Scientist: The target is ribosome maturation factor RimM from Clostridia.

Target sequence: MDNYLSVGKITSAYGVNGEVKVYPLTDHLDRFYDLDYVYIFDDDKRVQYQIESVRFIKNLVLIKFYEVNDRNEAEKLKNKFIKITMDDAVELEEDEYFIKDLIDMKVYTEDKRELGVLKEVLKTGANDVYVVKTDERDILIPAIKDVIKDVDINGKKMIVHLLEGL

Starting binder: SRHRTKFKSINIPNKDLKIVFRIMQEGIERNVKDRKVFEKEVRKYLPDVDIDEVWELYQEIFQAPRARYLGEPLQ

Backbone model:
């Protein structure tokens, strides 16, 4: 059994390149940047659309789908709802972050020594690993609660417990 | 999700973490891939630790990232 959440309604085509205007049905507009794909139902058939880009204009969201490349195609989506699965609708939990918000953070030890800059998150199955670039070589830091001590999104800094021998 | 990252809570008491990670780091430096070899070293210092959890962490934290960083297949 699949459960879906409507996150927006397509109100019109925008421009000539296949963008659509979307009236948001969620208070969490940043979530649109988080989505790789969405679903639009056509006569009870679920059709997946891949998101190419998202931009915001005042109270409206402009979305470009890879599959929609001209105004005529965009107009066919008018008045349809954009849906995501409930799994994708889950808000960030404690100790959960968007990867895009961590990239380029300055990483420090607990004693305030600067280690380097977070450049990559490796998805290894069970736990993620953060690649921190330094002047000499990359440092691999496991994304484990007792290792990552603080994350300051606005300050663009992360504090880690540096384990001896790493 | 491939766009999200979450800190994992591990089932190893905080008092044991320093020793466990030291053994893991020595293991990766010596390229220890045999579970029995790794377990013997862990049990030497921490006989009561959850050995299955420690082995899985060694694979995930050190072996998999090293393999990816070196461009090698896992296993």
């Amino acid at each position: 059994m699949d459960n879906y959440l409507s996150v927006g309604k397509i109100t019109s085509a925008y421009g000539v390149n296949g963008e659509v205007k979307v009236y948001p049905l969620t208070d969490h507009l940043d979530r649109f940047y988080d989505l790789d794909y969405v679903y639009i139902f056509d006569d009870d058939k679920r059709v997946q659309y891949q998101i190419e880009s998202v931009r915001f204009i005042k109270n409206l969201v402009l979305i470009k789908f890879y599959e929609v490349n001209d105004r005529n195609e965009a107009e066919k989506l008018k008045n349809k709802f954009i849906k995501i699965t409930m799994d994708d609708a889950v808000e960030l939990e404690e100790d959960e972050y968007f990867i895009k918000d961590l990239i380029d953070m300055k990483v420090y030890t607990e004693d305030k020594r600067e280690l380097g800059v977070l450049k990559e998150v490796l998805k290894t199955g069970a736990n993620d690993v953060y690649v921190v670039k330094t002047d000499e070589r990359d440092i691999l830091i496991p994304a484990i609660k007792d290792v990552i001590k603080d994350v300051d999104i606005n300050g663009k800094k992360m504090i880690v417990h540096l384990l001896e021998g790493l | 999700s491939r766009h999200r990252t979450k800190f994992k809570s591990i089932n190893i008491p905080n008092k044991d973490l320093k020793i466990v990670f030291r053994i893991m780091q020595e293991g990766i430096e010596r390229n220890v891939k045999d579970r029995k070899v790794f377990e013997k070293e862990v049990r030497k210092y921490l006989p009561d630790v959850d050995i299955d959890e420690v082995w899985e962490l060694y694979q995930e934290i050190f072996q998999a990232p090293r393999a990816r960083y070196l461009g090698e297949p896992l296993q």

All structures and effects on binding here are computed predictions, not measurements.

Does p.Lys6His + p.Phe7Asp + p.Tyr69Arg bind more tightly or more loosely than the start? Binder Lys6 forms a salt bridge with target Glu93, Phe7 lies against target Tyr97, Tyr130 and Ile148, and Tyr69 hydrogen-bonds to target Asp138.

Colleague: More loosely, by prediction. No reliable pose emerges. Putting a charge in the hydrophobic pocket around position 7 is plausibly costly, but any of the changes could contribute.

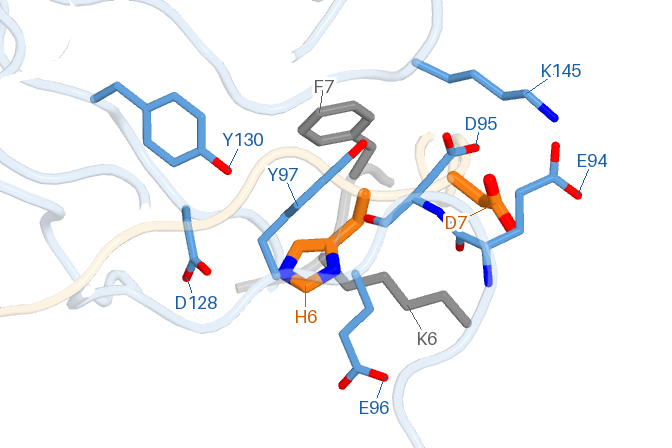
Binder p.Phe7Asp + p.Lys6His overlaid on the earlier pose, with old side chains gray, new ones orange, and target residues including Glu96, Tyr97 and Tyr130 blue. Here and below, any dashes link polar atoms that lie close in one sampled model; some don't hold up in repeat predictions, and the text doesn't count them.

Scientist: What about p.Phe7Met alone, in that same pocket: good idea or bad?

Colleague: Neither; predicted binding holds steady. Methionine keeps target Tyr97 and Ile148 while losing Tyr130 and Val151, suggesting that a hydrophobic chain can substitute for the ring.

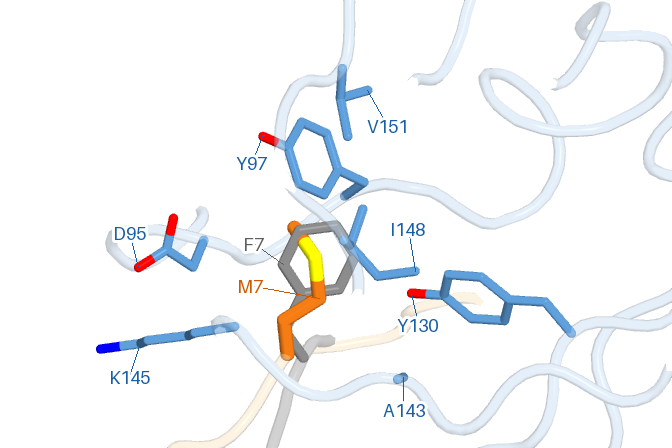
Binder p.Phe7Met among target Tyr97, Tyr130, Ile148 and Val151.

Scientist: Binder Arg2 only grazes target Ile99 and Lys123. True or false: p.Arg2Val binds about as well as the start.

Colleague: True, as modelled. Valine also makes little contact, so this position probably contributes little. The start remains the current lead.

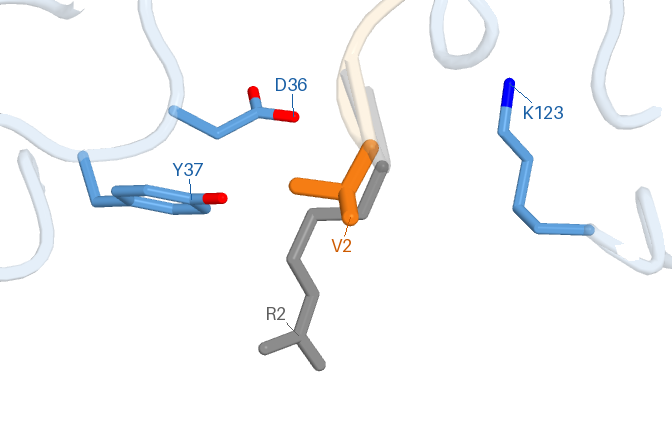
Binder p.Arg2Val near target Asp36, Tyr37 and Lys123.

Scientist: Is p.Lys8Arg + p.Glu60Asp + p.Ile61Val tighter or looser? Binder Lys8, in a loop, and Glu60, in helix 3, both touch target Ala126, while Ile61 meets target Pro142.

Colleague: Far tighter in the prediction, and it becomes the current lead. Arg8 adds a hydrogen bond to target Asn127, and Val61 keeps the proline contact. Asp60 hydrogen-bonds to target Thr124, Asn127 and the backbone of Ala126 and Asn127. Its shorter side chain may seat the carboxylate neatly against this loop, though the changes aren't separated here.

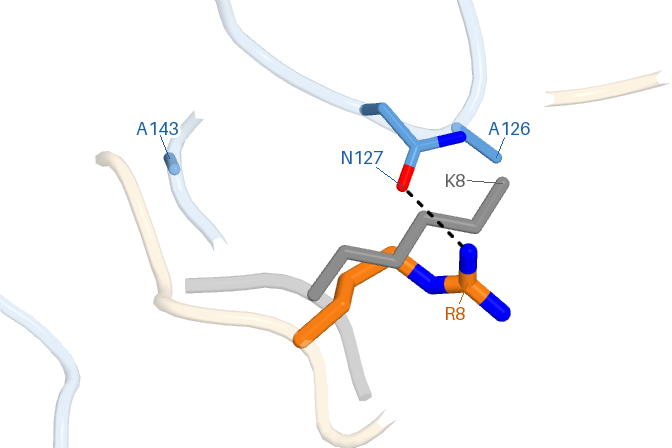
Binder p.Lys8Arg beside target Ala126, Asn127 and Ala143.

Scientist: Binder His3 rests against target Tyr37 and hydrogen-bonds to it. Is p.His3Tyr a good idea or a bad one?

Colleague: Bad; computed binding drops. Tyrosine leaves target Tyr37 for Asp88 and the Asp36 backbone, and binder Ser1 loses its bond to target Asp87. The new contacts apparently don't repay those losses.

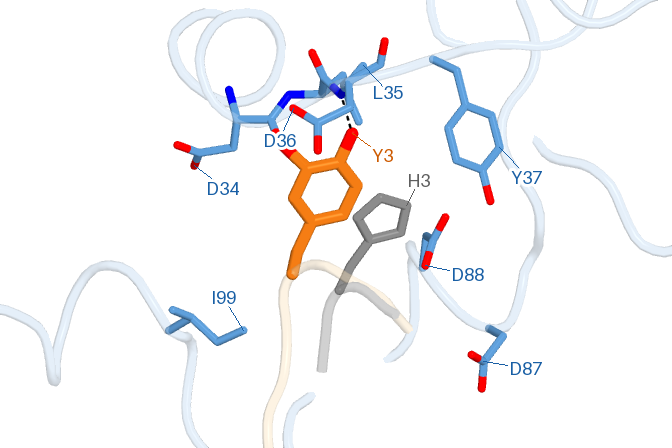
Binder p.His3Tyr with target Asp36, Tyr37, Asp88 and Ile99.

Scientist: Binder Asp60 grips the target loop from Thr124 to Asn127. True or false: p.Asp60Asn matches the current lead.

Colleague: False; it is predicted to bind worse. Asparagine still bonds to target Asn127 but loses the bonds to the loop's backbone. A carboxylate accepts hydrogen bonds through both oxygens, which probably suits this loop better than a similarly sized amide.

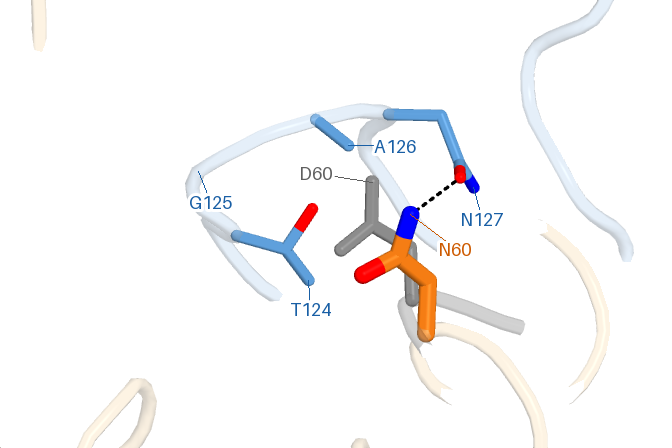
Binder p.Asp60Asn against target Thr124, Gly125, Ala126 and Asn127.

Scientist: In helix 1, binder Gln25 touches target Gly165. Does p.Gln25Met tighten or loosen binding?

Colleague: Neither; expected affinity is about the same. Methionine touches that glycine too, so the amide seems dispensable.

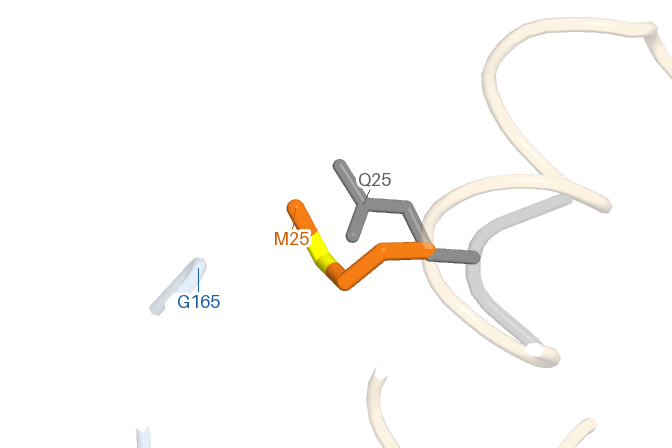
Binder p.Gln25Met beside target Gly165.

Scientist: Good or bad: p.Lys6Leu + p.Phe21Asn + p.Ala64Leu? Binder Lys6 pairs with target Glu93, Phe21 covers target Pro142, Leu163 and Leu166, and Ala64 meets target Thr124.

Colleague: Bad; predicted binding falls sharply. Without a trustworthy pose, the reasons are guesses: a lost charge pair, a polar group on a hydrophobic patch, or crowding where alanine fits.

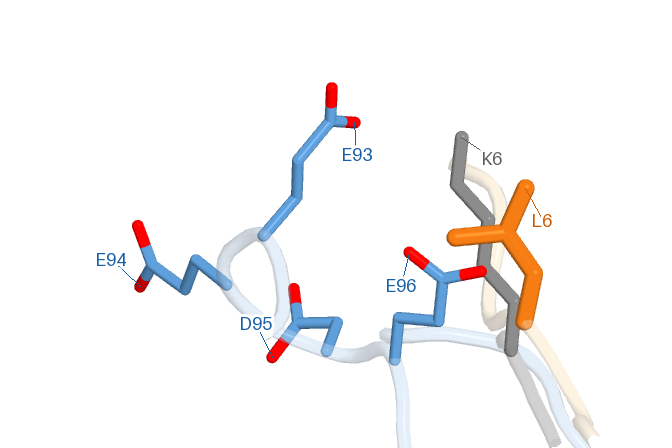
Binder p.Lys6Leu near target Glu93, Glu94, Asp95 and Glu96.

Scientist: True or false: p.Phe7Tyr + p.Arg8Phe + p.Leu17Phe leaves binding about equal. Binder Phe7 fills its pocket, Arg8 contacts target Ala126 and Asn127, and Leu17 touches target Asp146 and Leu163.

Colleague: False; modelled binding is far worse. Tyr7 adds a hydrogen bond to target Asp95 but loses target Tyr130 and Val151. Phe8 keeps only its backbone bonds, and Phe17 adds target Ile144. Releasing the Asn127 loop or bringing a hydroxyl into the pocket could each be responsible.

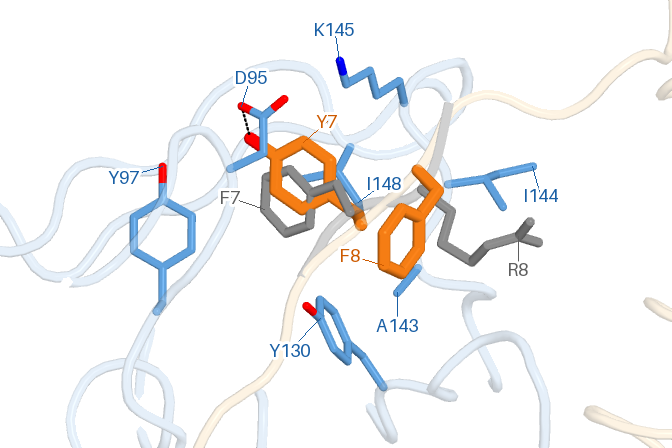
Binder p.Phe7Tyr + p.Arg8Phe with target Asp95, Tyr97, Ala143 and Lys145.

Scientist: Binder loop residue Ile10 leans on target Ile144. Is p.Ile10Pro tighter or looser?

Colleague: Looser, the prediction says. Proline keeps that contact, but the pose shifts and binder Arg8 lets go of target Ala126 and Asn127. Proline's restricted backbone may reshape the binder loop.

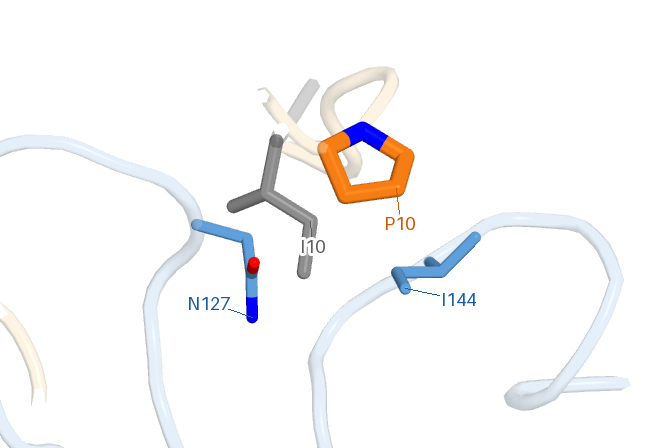
Binder p.Ile10Pro near target Asn127 and Ile144, with the old binder overlaid on the new pose.

Scientist: And p.Phe7Ile, good idea or bad? The binder's ring reaches target Tyr97, Tyr130, Ile148 and Val151.

Colleague: Good; predicted affinity rises, making this the current lead. Isoleucine keeps target Tyr97, Lys145 and Ile148 and gains Ile144, although Tyr130 and Val151 are among the contacts lost. Binder Asn14 also gains a hydrogen bond to target Asp146. Since methionine merely matches phenylalanine, the compact, branched shape may be what helps.

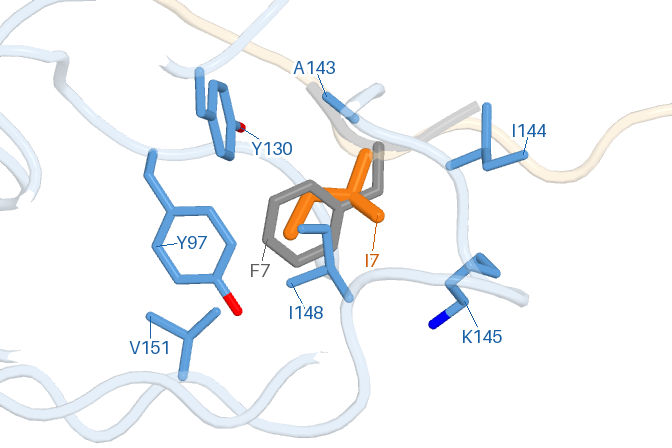
Binder p.Phe7Ile among target Tyr97, Ile144, Lys145 and Ile148.

Scientist: True or false: p.His3Tyr + p.Arg8Lys + p.Pro65Ala binds about like the current lead. Binder His3 bonds to target Tyr37, Arg8 to target Asn127, and Pro65 sits against target Leu122, Thr124 and Leu140.

Colleague: True, by prediction, so the current lead stays. Tyr3 loses target Tyr37, Lys8 bonds to the target's Ala126 backbone, and Ala65 only brushes target Leu140. The contacts don't explain why p.His3Tyr is tolerated here yet costly alone.

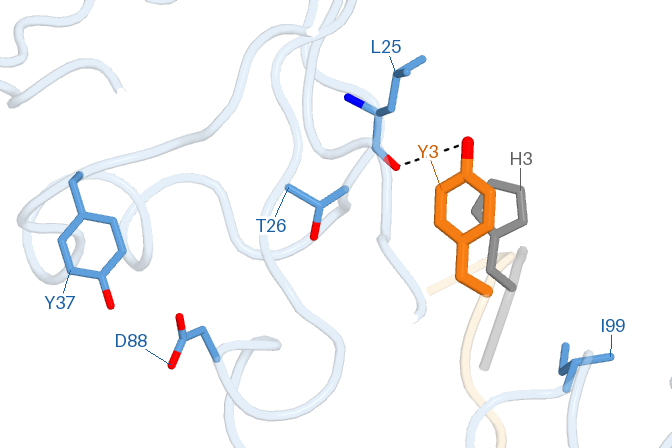
Binder p.His3Tyr near target Tyr37, Asp88 and Ile99.

Scientist: Does p.Asp60Gly, at the binder aspartate holding target Thr124 to Asn127, bind more tightly or more loosely?

Colleague: Far more loosely, as computed. Glycine scarcely reaches the loop, and binder Arg8 loses its hold there too. Together with the asparagine result, this suggests that the carboxylate organizes a shared hydrogen-bond network. Glycine may also destabilize the helix.

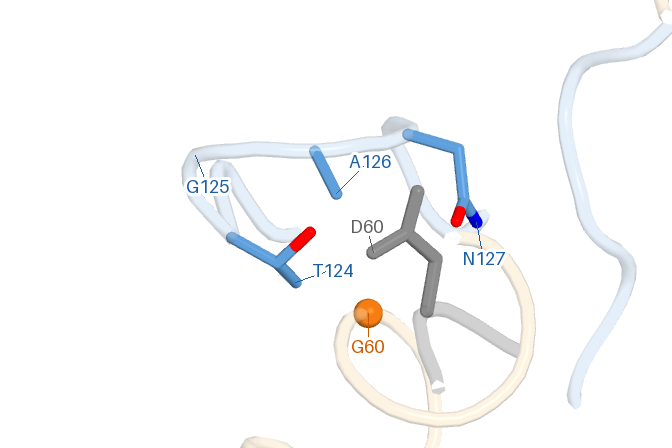
Binder p.Asp60Gly facing target Thr124, Gly125, Ala126 and Asn127.

Scientist: Good or bad: p.His3Leu + p.Arg8Gly + p.Ile12Val? Binder His3 engages target Tyr37, Arg8 engages target Ala126 and Asn127, and Ile12 just skims target Asp146.

Colleague: Bad; expected binding drops steeply. Leu3 trades target Tyr37 for packing against Ile99, Gly8 retains only backbone bonds, and Val12 stays peripheral. The losses at positions 3 and 8 are the likelier causes, perhaps compounded by a floppier loop.

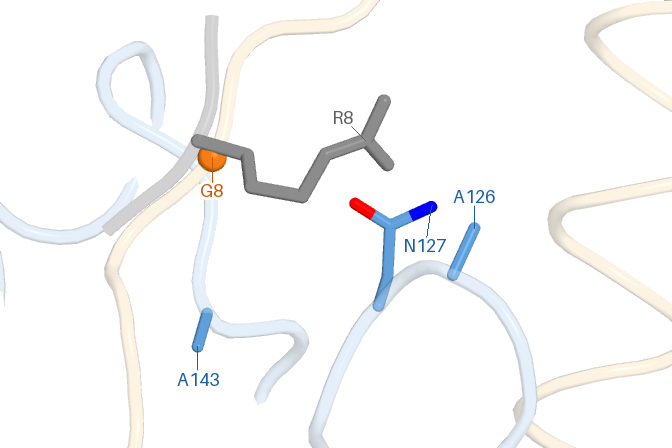
Binder p.Arg8Gly beside target Ala126, Asn127 and Ala143.

Scientist: Binder Lys6 and Arg22 form salt bridges with target Glu93 and Glu164, respectively, and Ile10 touches target Ile144. True or false: p.Lys6Asn + p.Ile10Ala + p.Arg22His binds about equally.

Colleague: False; it is modelled as far worse. Asn6 touches target Glu96, Ala10 still meets target Ile144, and His22 has no stable partner. Losing both salt bridges to this acidic target probably matters, though the smaller side chain at position 10 may contribute.

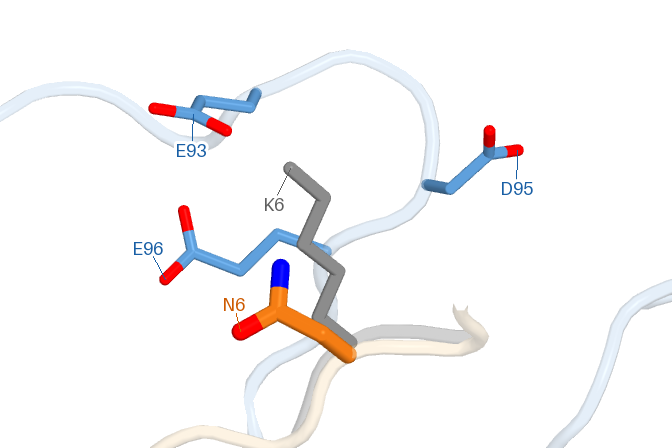
Binder p.Lys6Asn near target Glu93, Asp95 and Glu96.

Scientist: Is p.Ser1Asn + p.Phe21Met + p.Glu56Thr tighter or looser? Binder Ser1 has a backbone hydrogen bond to target Lys123, Phe21 covers target Pro142, Leu163 and Leu166, and Glu56 touches target Ala126.

Colleague: Far looser, by prediction. Asn1 keeps the bond, Met21 loses target Leu166, and Thr56 hardly reaches the target. The hydrophobic patch may prefer a broad ring, consistent with the variant containing Asn21, but neither variant isolates that position.

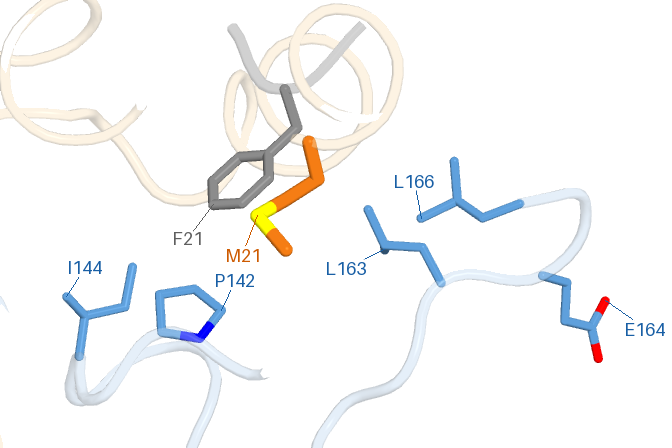
Binder p.Phe21Met with target Pro142, Leu163 and Leu166.

Scientist: Which design ranks best overall?

Colleague: The one carrying p.Phe7Ile + p.Lys8Arg + p.Glu60Asp + p.Ile61Val. Its interface is confidently modelled, and it is predicted to bind far better than the start.

Its sequence: SRHRTKIRSINIPNKDLKIVFRIMQEGIERNVKDRKVFEKEVRKYLPDVDIDEVWELYQDVFQAPRARYLGEPLQ

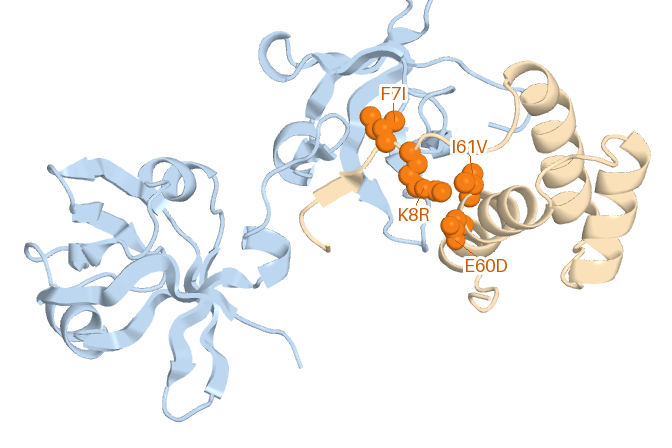
The whole final complex, with the target pale blue, the binder pale orange, and side chains differing from the start as orange spheres.

Scientist: What does this target want from a binder?

Colleague: The predictions most clearly favor aspartate at binder position 60, facing the target's Thr124 to Asn127 loop, and a hydrophobic residue at position 7, with isoleucine the best tried. Single changes support both. Around them, binder positions 3, 5, 7 and 8 pair backbone to backbone with the target, while Arg4 and Thr5 make extensive, untested side-chain contacts.

Less certainly, because the evidence comes from combined changes, they favor arginine or lysine at 8, Phe21 over the target's Pro142, Leu163 and Leu166 patch, and positive charges at 6 and 22 opposite target glutamates. Histidine is the safer choice at 3, while positions 2 and 25 tolerate the replacements tried.

They argue against removing the carboxylate at 60 or placing proline at 10, and more tentatively against polar groups at 7 or 21 and glycine or phenylalanine at 8.